The target was a bacterial CSD domain-containing protein.

Target sequence: MEVAIESRNIDMTPRWRAEIEERFADLEAGHGDLIHGRTTLTKNLRHRKDDRVAEAVVVVSLTGRHTITSRKKDKTFEEAIRGAFSAAEIELTKIRGKRATHEVRTTPLPPLRGVILKLFRDEGYGFILQDGGGEVYFHKNALHGLTFEDLEDGTEVVFNLEDGKKGPQATTVAPPPPAELLPSRV

Starting minibinder: SPRVERALRVFKRYYGLSDEATRFIRRQLRRTERDHPGLLESWNAYELWAYMVMLLAQWERENQ

Structure prediction before any mutation:
Amino acid sequence: MEVAIESRNIDMTPRWRAEIEERFADLEAGHGDLIHGRTTLTKNLRHRKDDRVAEAVVVVSLTGRHTITSRKKDKTFEEAIRGAFSAAEIELTKIRGKRATHEVRTTPLPPLRGVILKLFRDEGYGFILQDGGGEVYFHKNALHGLTFEDLEDGTEVVFNLEDGKKGPQATTVAPPPPAELLPSRV
Amino acid sequence: SPRVERALRVFKRYYGLSDEATRFIRRQLRRTERDHPGLLESWNAYELWAYMVMLLAQWERENQ
């Protein structure tokens, strides 16, 4: 991501520049579709009883011609920077949720356990009986670490749910964790 | 966290992951902990494992 850092009515300090660069790197690490970031620090005149003279504006450009802007005023530039970047990440999360029908980034629904209930081998799909009841559709393309032809009724799996066109469907259907990660039985 | 790093090490071995895929998954796990403190630690081994499978699937989609 290309980064531009400016200041108005105040000298940029190496500490603020370093913090801003680090915060953009953190945003880029979490949001792979960022192409340009800009932060402008402005010292405003005191207005009446408002002593929040430090202003930070963060502008982030994404692929697909989307831009987000966040502005925060505070008593110190450290607080204004933190606030502006926090607000920017909230907006990026909202945009990612709307754009990425095939991408999962935020708090997942709790992962689930179940067993293979039914297989439609010619059609390449089946159903999982999830713990707690209920049947969940899966397509063989959702398998990770499993071969569809080797599945049997009762095979234990872990999986994630996503909204599908006909209701919830299982994605990322996989074997349970190896025994070395499970608690020992006493 | 040591528990999450151990699980990722086993996960890398189990799925034969490249260093690049492993770095992606580690980065996403660190992001989850930052955005939702304590969430990963509240999950049992089945939940953490299934979550890492989802992250692997995300890596595969983005690197196709």

All structures and binding effects here were predicted by a model, and experiments might show something different.

## Mutant 1: positions 57 and 58

With binder alanine 57 changed to isoleucine and glutamine 58 to asparagine, both in helix 3, the binder's predicted hold on the target loosened. Ala57 had rested against target His144, and the branched isoleucine reached Thr172 as well, while Asn58 gave up the glutamine's faint contact with target Glu103 and Val104. The binder moved, bringing its Met54 against Thr172 but breaking the hydrogen bond from its Glu60 to His144. That bond may have mattered more than the added packing. The starting design remained the parent, the best design so far.

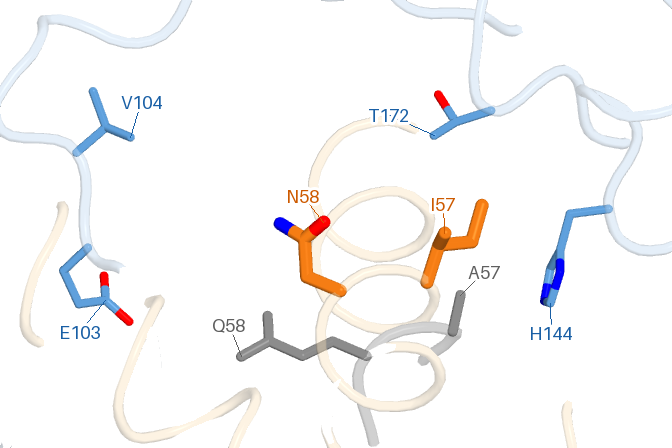
Alanine 57 to isoleucine and glutamine 58 to asparagine, with old side chains gray, new ones orange, and target Glu103, Val104, His144 and Thr172 blue. Each close-up shows one of several predicted models, with close polar atoms joined by dashes; the discussion ignores those that don't recur across predictions.

## Mutant 2: positions 7 and 54

Judged against the parent, alanine 7 to proline with methionine 54 to lysine conferred improved predicted binding. In helix 1, Ala7 had only grazed target Leu181, whereas the proline ring sat against it. In helix 3, Lys54 lay against target Asn160 as methionine had, its charged tip plausibly suiting that polar spot. The binder also repositioned, so that its loop residue His36 hydrogen-bonded to the backbone of target Thr106 and its Leu39 met Pro108. Neither mutation could be credited alone, and both were carried into the new parent.

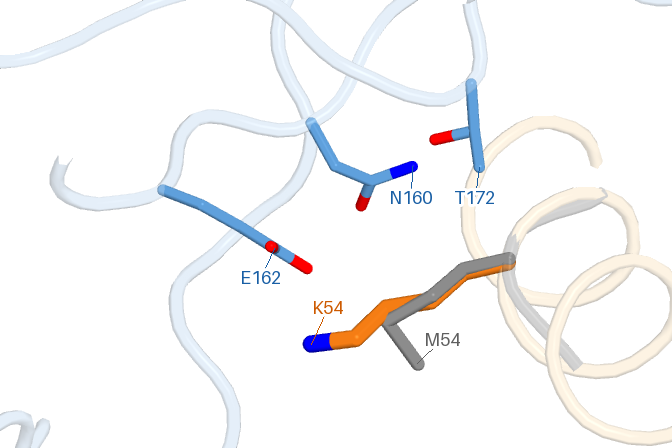
Methionine 54 to lysine near target Asn160, Glu162 and Thr172, with the old binder overlaid on the new pose.

## Mutant 3: position 53

In the presence of valine 53 to isoleucine, modelled binding appeared diminished. Both side chains sat in helix 3 against target His144, Thr172 and Ala174, so the contacts did not explain the loss. Perhaps valine already filled the space and the extra carbon crowded it. Val53 was retained.

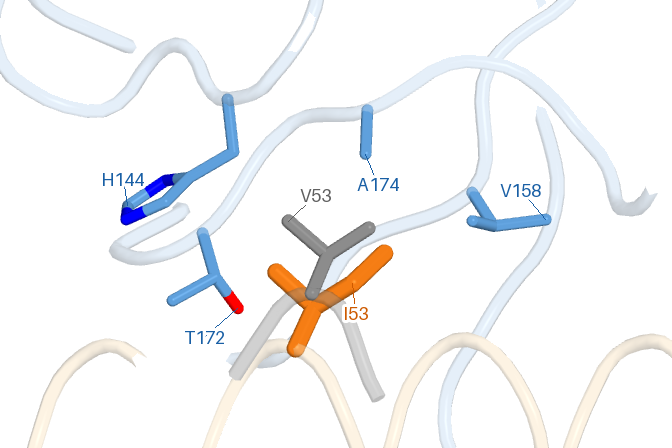
Valine 53 to isoleucine among target His144, Val158, Thr172 and Ala174.

## Mutant 4: positions 39 and 54

With leucine 39 to threonine and lysine 54 to methionine in place, the target was predicted to be engaged worse than by the parent. The shorter, more polar threonine lost the leucine's contact with target Pro108, while the restored methionine still touched Asn160. The binder shifted, and its His36 no longer bonded to the Thr106 backbone. Loosening of the binder's loop was a plausible cause, though the loss of lysine could also have contributed. Neither mutation was kept.

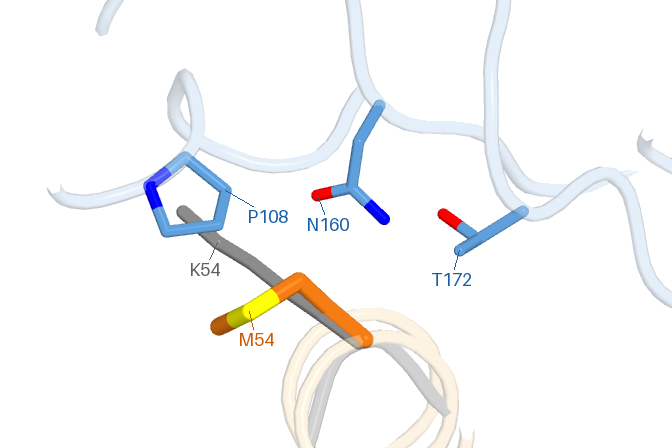
Lysine 54 to methionine beside target Pro108, Asn160 and Thr172, with the old binder overlaid on the new pose.

## Mutant 5: position 50

With alanine 50 changed to glycine, the computed hold on the target tightened. Ala50, in helix 3, had touched target Pro111 and Val158 and made a backbone hydrogen bond to Asn160. Glycine kept only that bond, and the binder resettled, its Glu47 moving from target Pro111 to Pro110. Glycine usually costs a helix some stability, but here removing the methyl group may have let the helix seat more comfortably. This mutant became the parent.

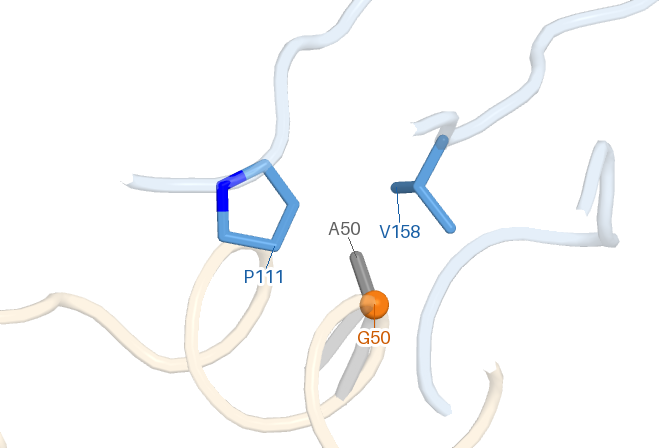
Alanine 50 to glycine by target Pro111 and Val158, with the old binder overlaid on the new pose.

## Mutant 6: position 47

Compared with the parent, glutamate 47 to isoleucine conferred weaker predicted binding. From helix 3, the isoleucine touched both target Pro110 and Pro111, where glutamate had touched only Pro110, and binder Tyr15 picked up target Gly145. However, binder Trp43 lost Pro108 and Pro111, and binder Leu39 lost Thr107. The branched side chain seemed to gain its hydrophobic contact at the expense of the neighboring loop. Glu47 stayed.

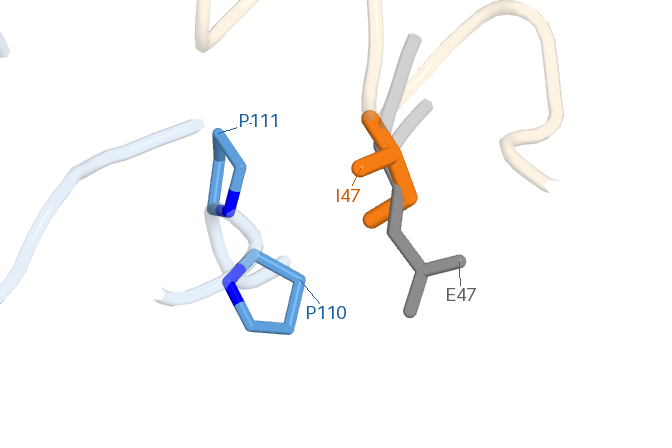
Glutamate 47 to isoleucine against target Pro110 and Pro111.

## Mutant 7: positions 27 and 45

In the presence of arginine 27 to tyrosine and alanine 45 to glutamine, predicted binding appeared unaffected. Arg27, in helix 2, had made no lasting contact, whereas the tyrosine lay against target Gly30 and Glu89 and hydrogen-bonded to His31. In helix 3, Gln45 rested on target Leu181, where alanine had only brushed Pro177, Leu181 and Leu182. The new contacts brought no evident net benefit, and the parent stood.

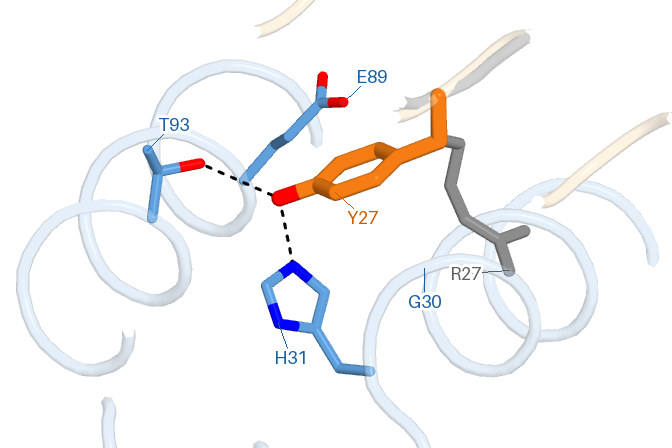
Arginine 27 to tyrosine near target Gly30, His31, Glu89 and Thr93, with the old binder overlaid on the new pose.

## Mutant 8: position 49

With tryptophan 49 to phenylalanine in place, the modelled binder engaged the target less well than the parent did. The helix 3 tryptophan had lain across target Pro177, Pro178 and Leu181 while hydrogen-bonding to the backbone of Pro175. Phenylalanine preserved the packing but had no ring NH to donate, which probably explained much of the loss. As the binder shifted, its Ala45 gained Leu181 and its Glu47 regained Pro111, while its Arg6 lost Leu181. Trp49 was retained.

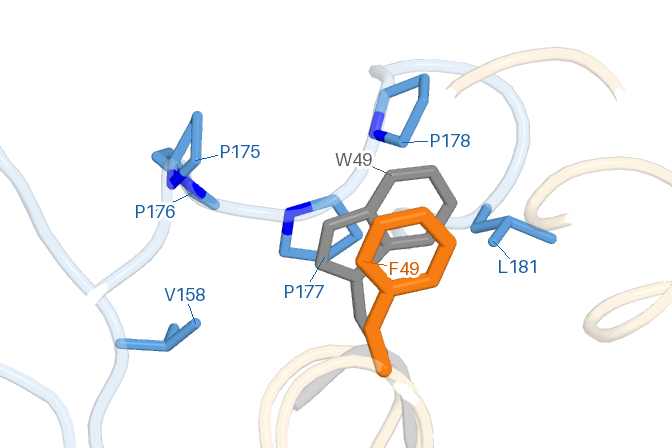
Tryptophan 49 to phenylalanine beside target Val158, Pro175 to Pro178, and Leu181.

## Mutant 9: positions 31 and 62

With arginine 31 changed to tyrosine and glutamate 62 to lysine, the predicted hold on the target was essentially unchanged. Neither position, in helices 2 and 3 respectively, touched the target consistently before or after. That was probably why even a charge reversal was tolerated. The parent was kept.

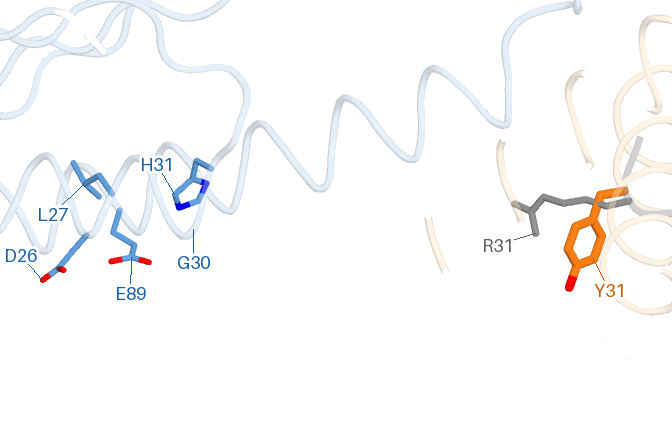
Arginine 31 to tyrosine, shown with target Asp26, Leu27, Gly30, His31 and Glu89.

## Mutant 10: position 27

Judged against the parent, arginine 27 to tyrosine on its own conferred no real change in computed binding. Unlike the arginine, the tyrosine again reached target Gly30, this time hydrogen-bonding to Glu89, and binder Tyr15 gained target Gly145. The switch of bonding partner from His31 in mutant 7 suggested a loosely defined contact of little value. The mutation was not adopted.

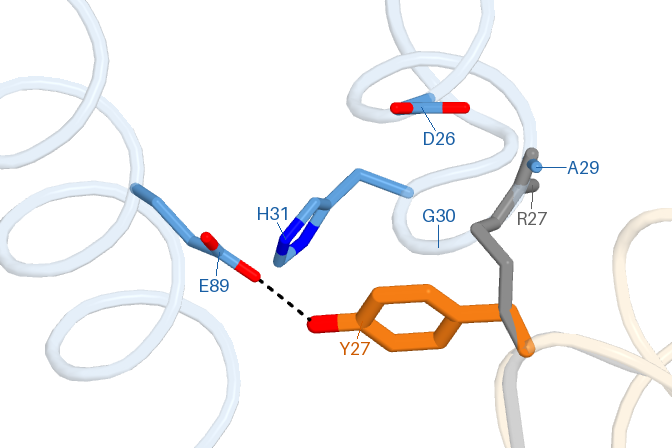
Arginine 27 to tyrosine near target Asp26, Ala29, Gly30, His31 and Glu89, with the old binder overlaid on the new pose.

## Mutant 11: position 28

In the presence of glutamine 28 to leucine, modelled binding appeared about the same. Neither residue at this helix 2 position kept up contact with the target, so the added hydrophobic surface presumably had nothing to bury against. Gln28 remained.

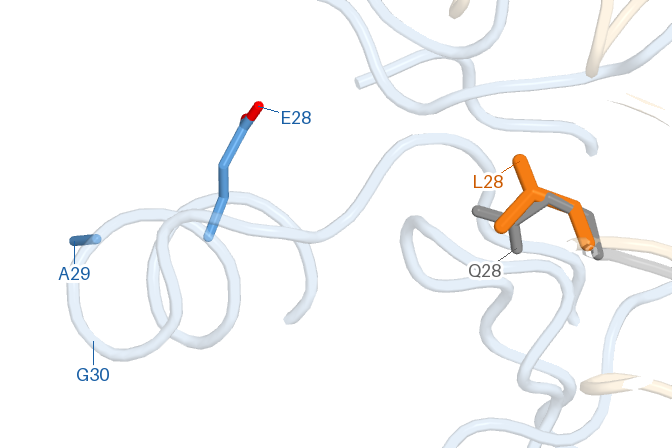
Glutamine 28 to leucine, shown with target Glu28, Ala29 and Gly30.

## Mutant 12: positions 6 and 31

With arginine 6 to leucine and arginine 31 to methionine in place, the target was predicted to be engaged about as well as by the parent. In helix 1, Leu6 preserved the arginine's contact with target Leu181 but could not replace its hydrogen bond to the Glu180 backbone. The binder moved, and Met31 just grazed target Ala100, where arginine had had no regular partner. The Arg6 bond thus looked dispensable, at least in this pairing. Neither mutation was carried forward.

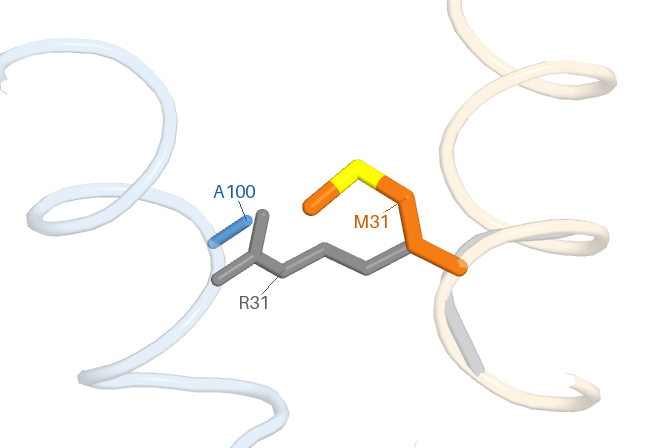
Arginine 31 to methionine near target Ala100, with the old binder overlaid on the new pose.

## Mutant 13: positions 7 and 62

With proline 7 changed to leucine and glutamate 62 to leucine, the binder's computed hold loosened. Leu7 touched target Leu181 as the proline had, and position 62 stayed clear of the target, so the contacts offered no explanation. Since lysine had been tolerated at 62, losing the rigid proline was the likelier cause, though it was not tested alone. The parent was unchanged.

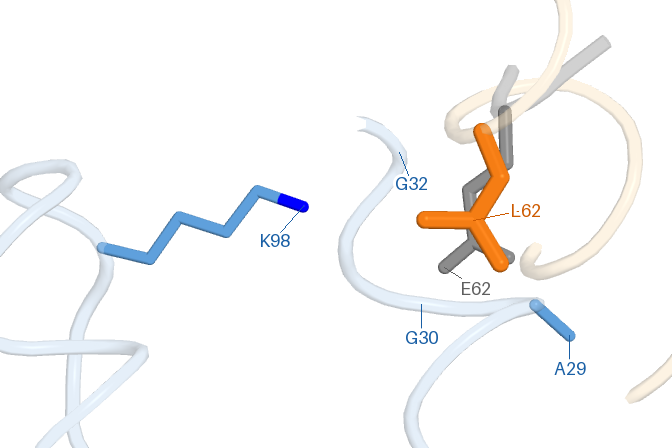
Glutamate 62 to leucine, shown with target Ala29, Gly30, Gly32 and Lys98.

## Mutant 14: position 62

Relative to the parent, glutamate 62 to histidine made no appreciable difference to predicted binding. Like the glutamate, the histidine formed no persistent target contact, consistent with this end of helix 3 lying outside the interface. Glu62 was retained.

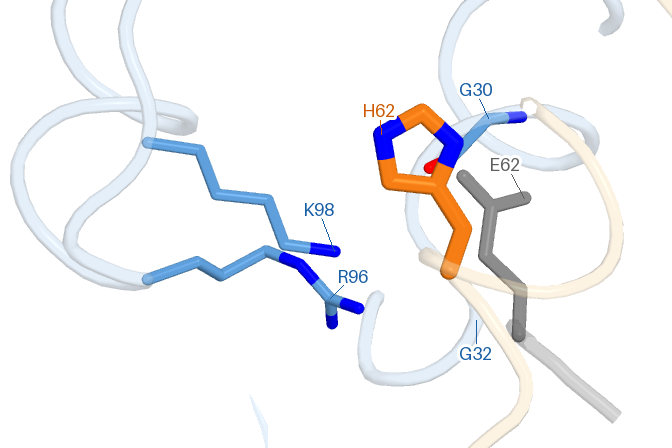
Glutamate 62 to histidine, shown with target Gly30, Gly32, Arg96 and Lys98.

## Mutant 15: positions 32 and 49

In the presence of threonine 32 to phenylalanine and tryptophan 49 to leucine, predicted binding appeared greatly diminished. Of the tryptophan's target partners, Leu49 kept only Pro177, losing Pro178, Leu181 and the hydrogen bond to Pro175. In helix 2, Phe32 pressed against target Pro108, which threonine had only skimmed. Binder Ala45 gained Leu181, but binder Arg6, His36 and Tyr51 lost Leu181, Thr107 and Pro108 respectively. Given mutant 8, removing tryptophan probably did much of the harm, although Phe32 may also have displaced its neighbors. Both mutations were dropped.

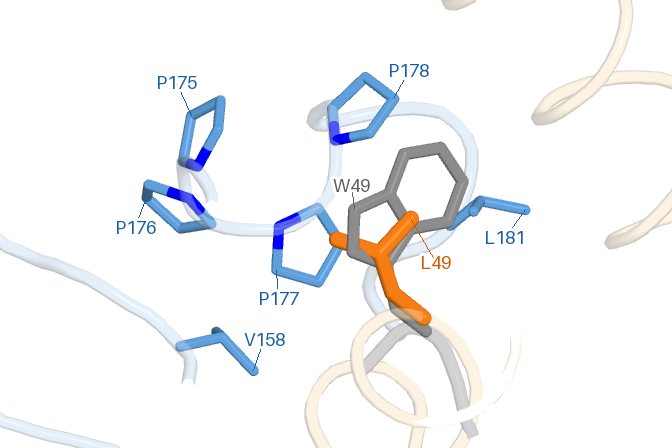
Tryptophan 49 to leucine beside target Val158, Pro175 to Pro178, and Leu181.

## The best design and the target's preferences

The best design was mutant 5, which combined alanine 7 to proline, alanine 50 to glycine and methionine 54 to lysine. It had a confidently modelled interface and was predicted to bind far better than the starting design.

Final sequence: SPRVERPLRVFKRYYGLSDEATRFIRRQLRRTERDHPGLLESWNAYELWGYMVKLLAQWERENQ

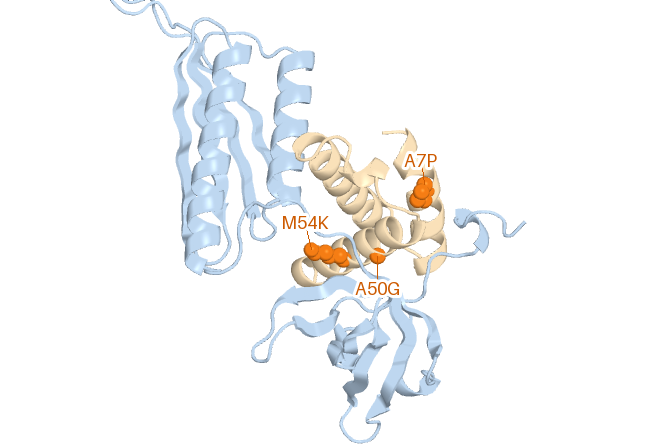
The whole final complex, with the target pale blue, the binder pale orange and the side chains that differ from the start as orange spheres.

The predictions favored a binder that covered the target's proline-rich loops with aromatic and nonpolar side chains. At binder position 49 they preferred tryptophan, which supplied both a broad ring and a donor for the target's Pro175 backbone. Nearby, binder Tyr46 lay on target Arg113, Val158, Pro176, Pro177 and Leu182. Binder Pro7, Val10 and Tyr14 together covered target Pro178, Glu180 and Leu181, and binder Arg13 formed a salt bridge with Glu180. Binder His36, Leu39, Trp43, Glu47 and Tyr51 lined the target loop from Thr107 to Pro111. Several of these residues, including Tyr46 and Trp43, were never mutated, so their importance was inferred from contacts.

Where helix 3 met target Asn160 and His144, the predictions favored small side chains: glycine at 50, valine at 53 and, less certainly, alanine at 57, with Glu60 bonding to His144. Lys54 and Pro7 were supported as a pair. The changes to avoid were a smaller residue at 49, isoleucine at 47 or 53, and probably anything that pulled the binder's loop off the target. Mutations at 27, 28, 31 and 62 offered no predicted gain, even when they added contacts.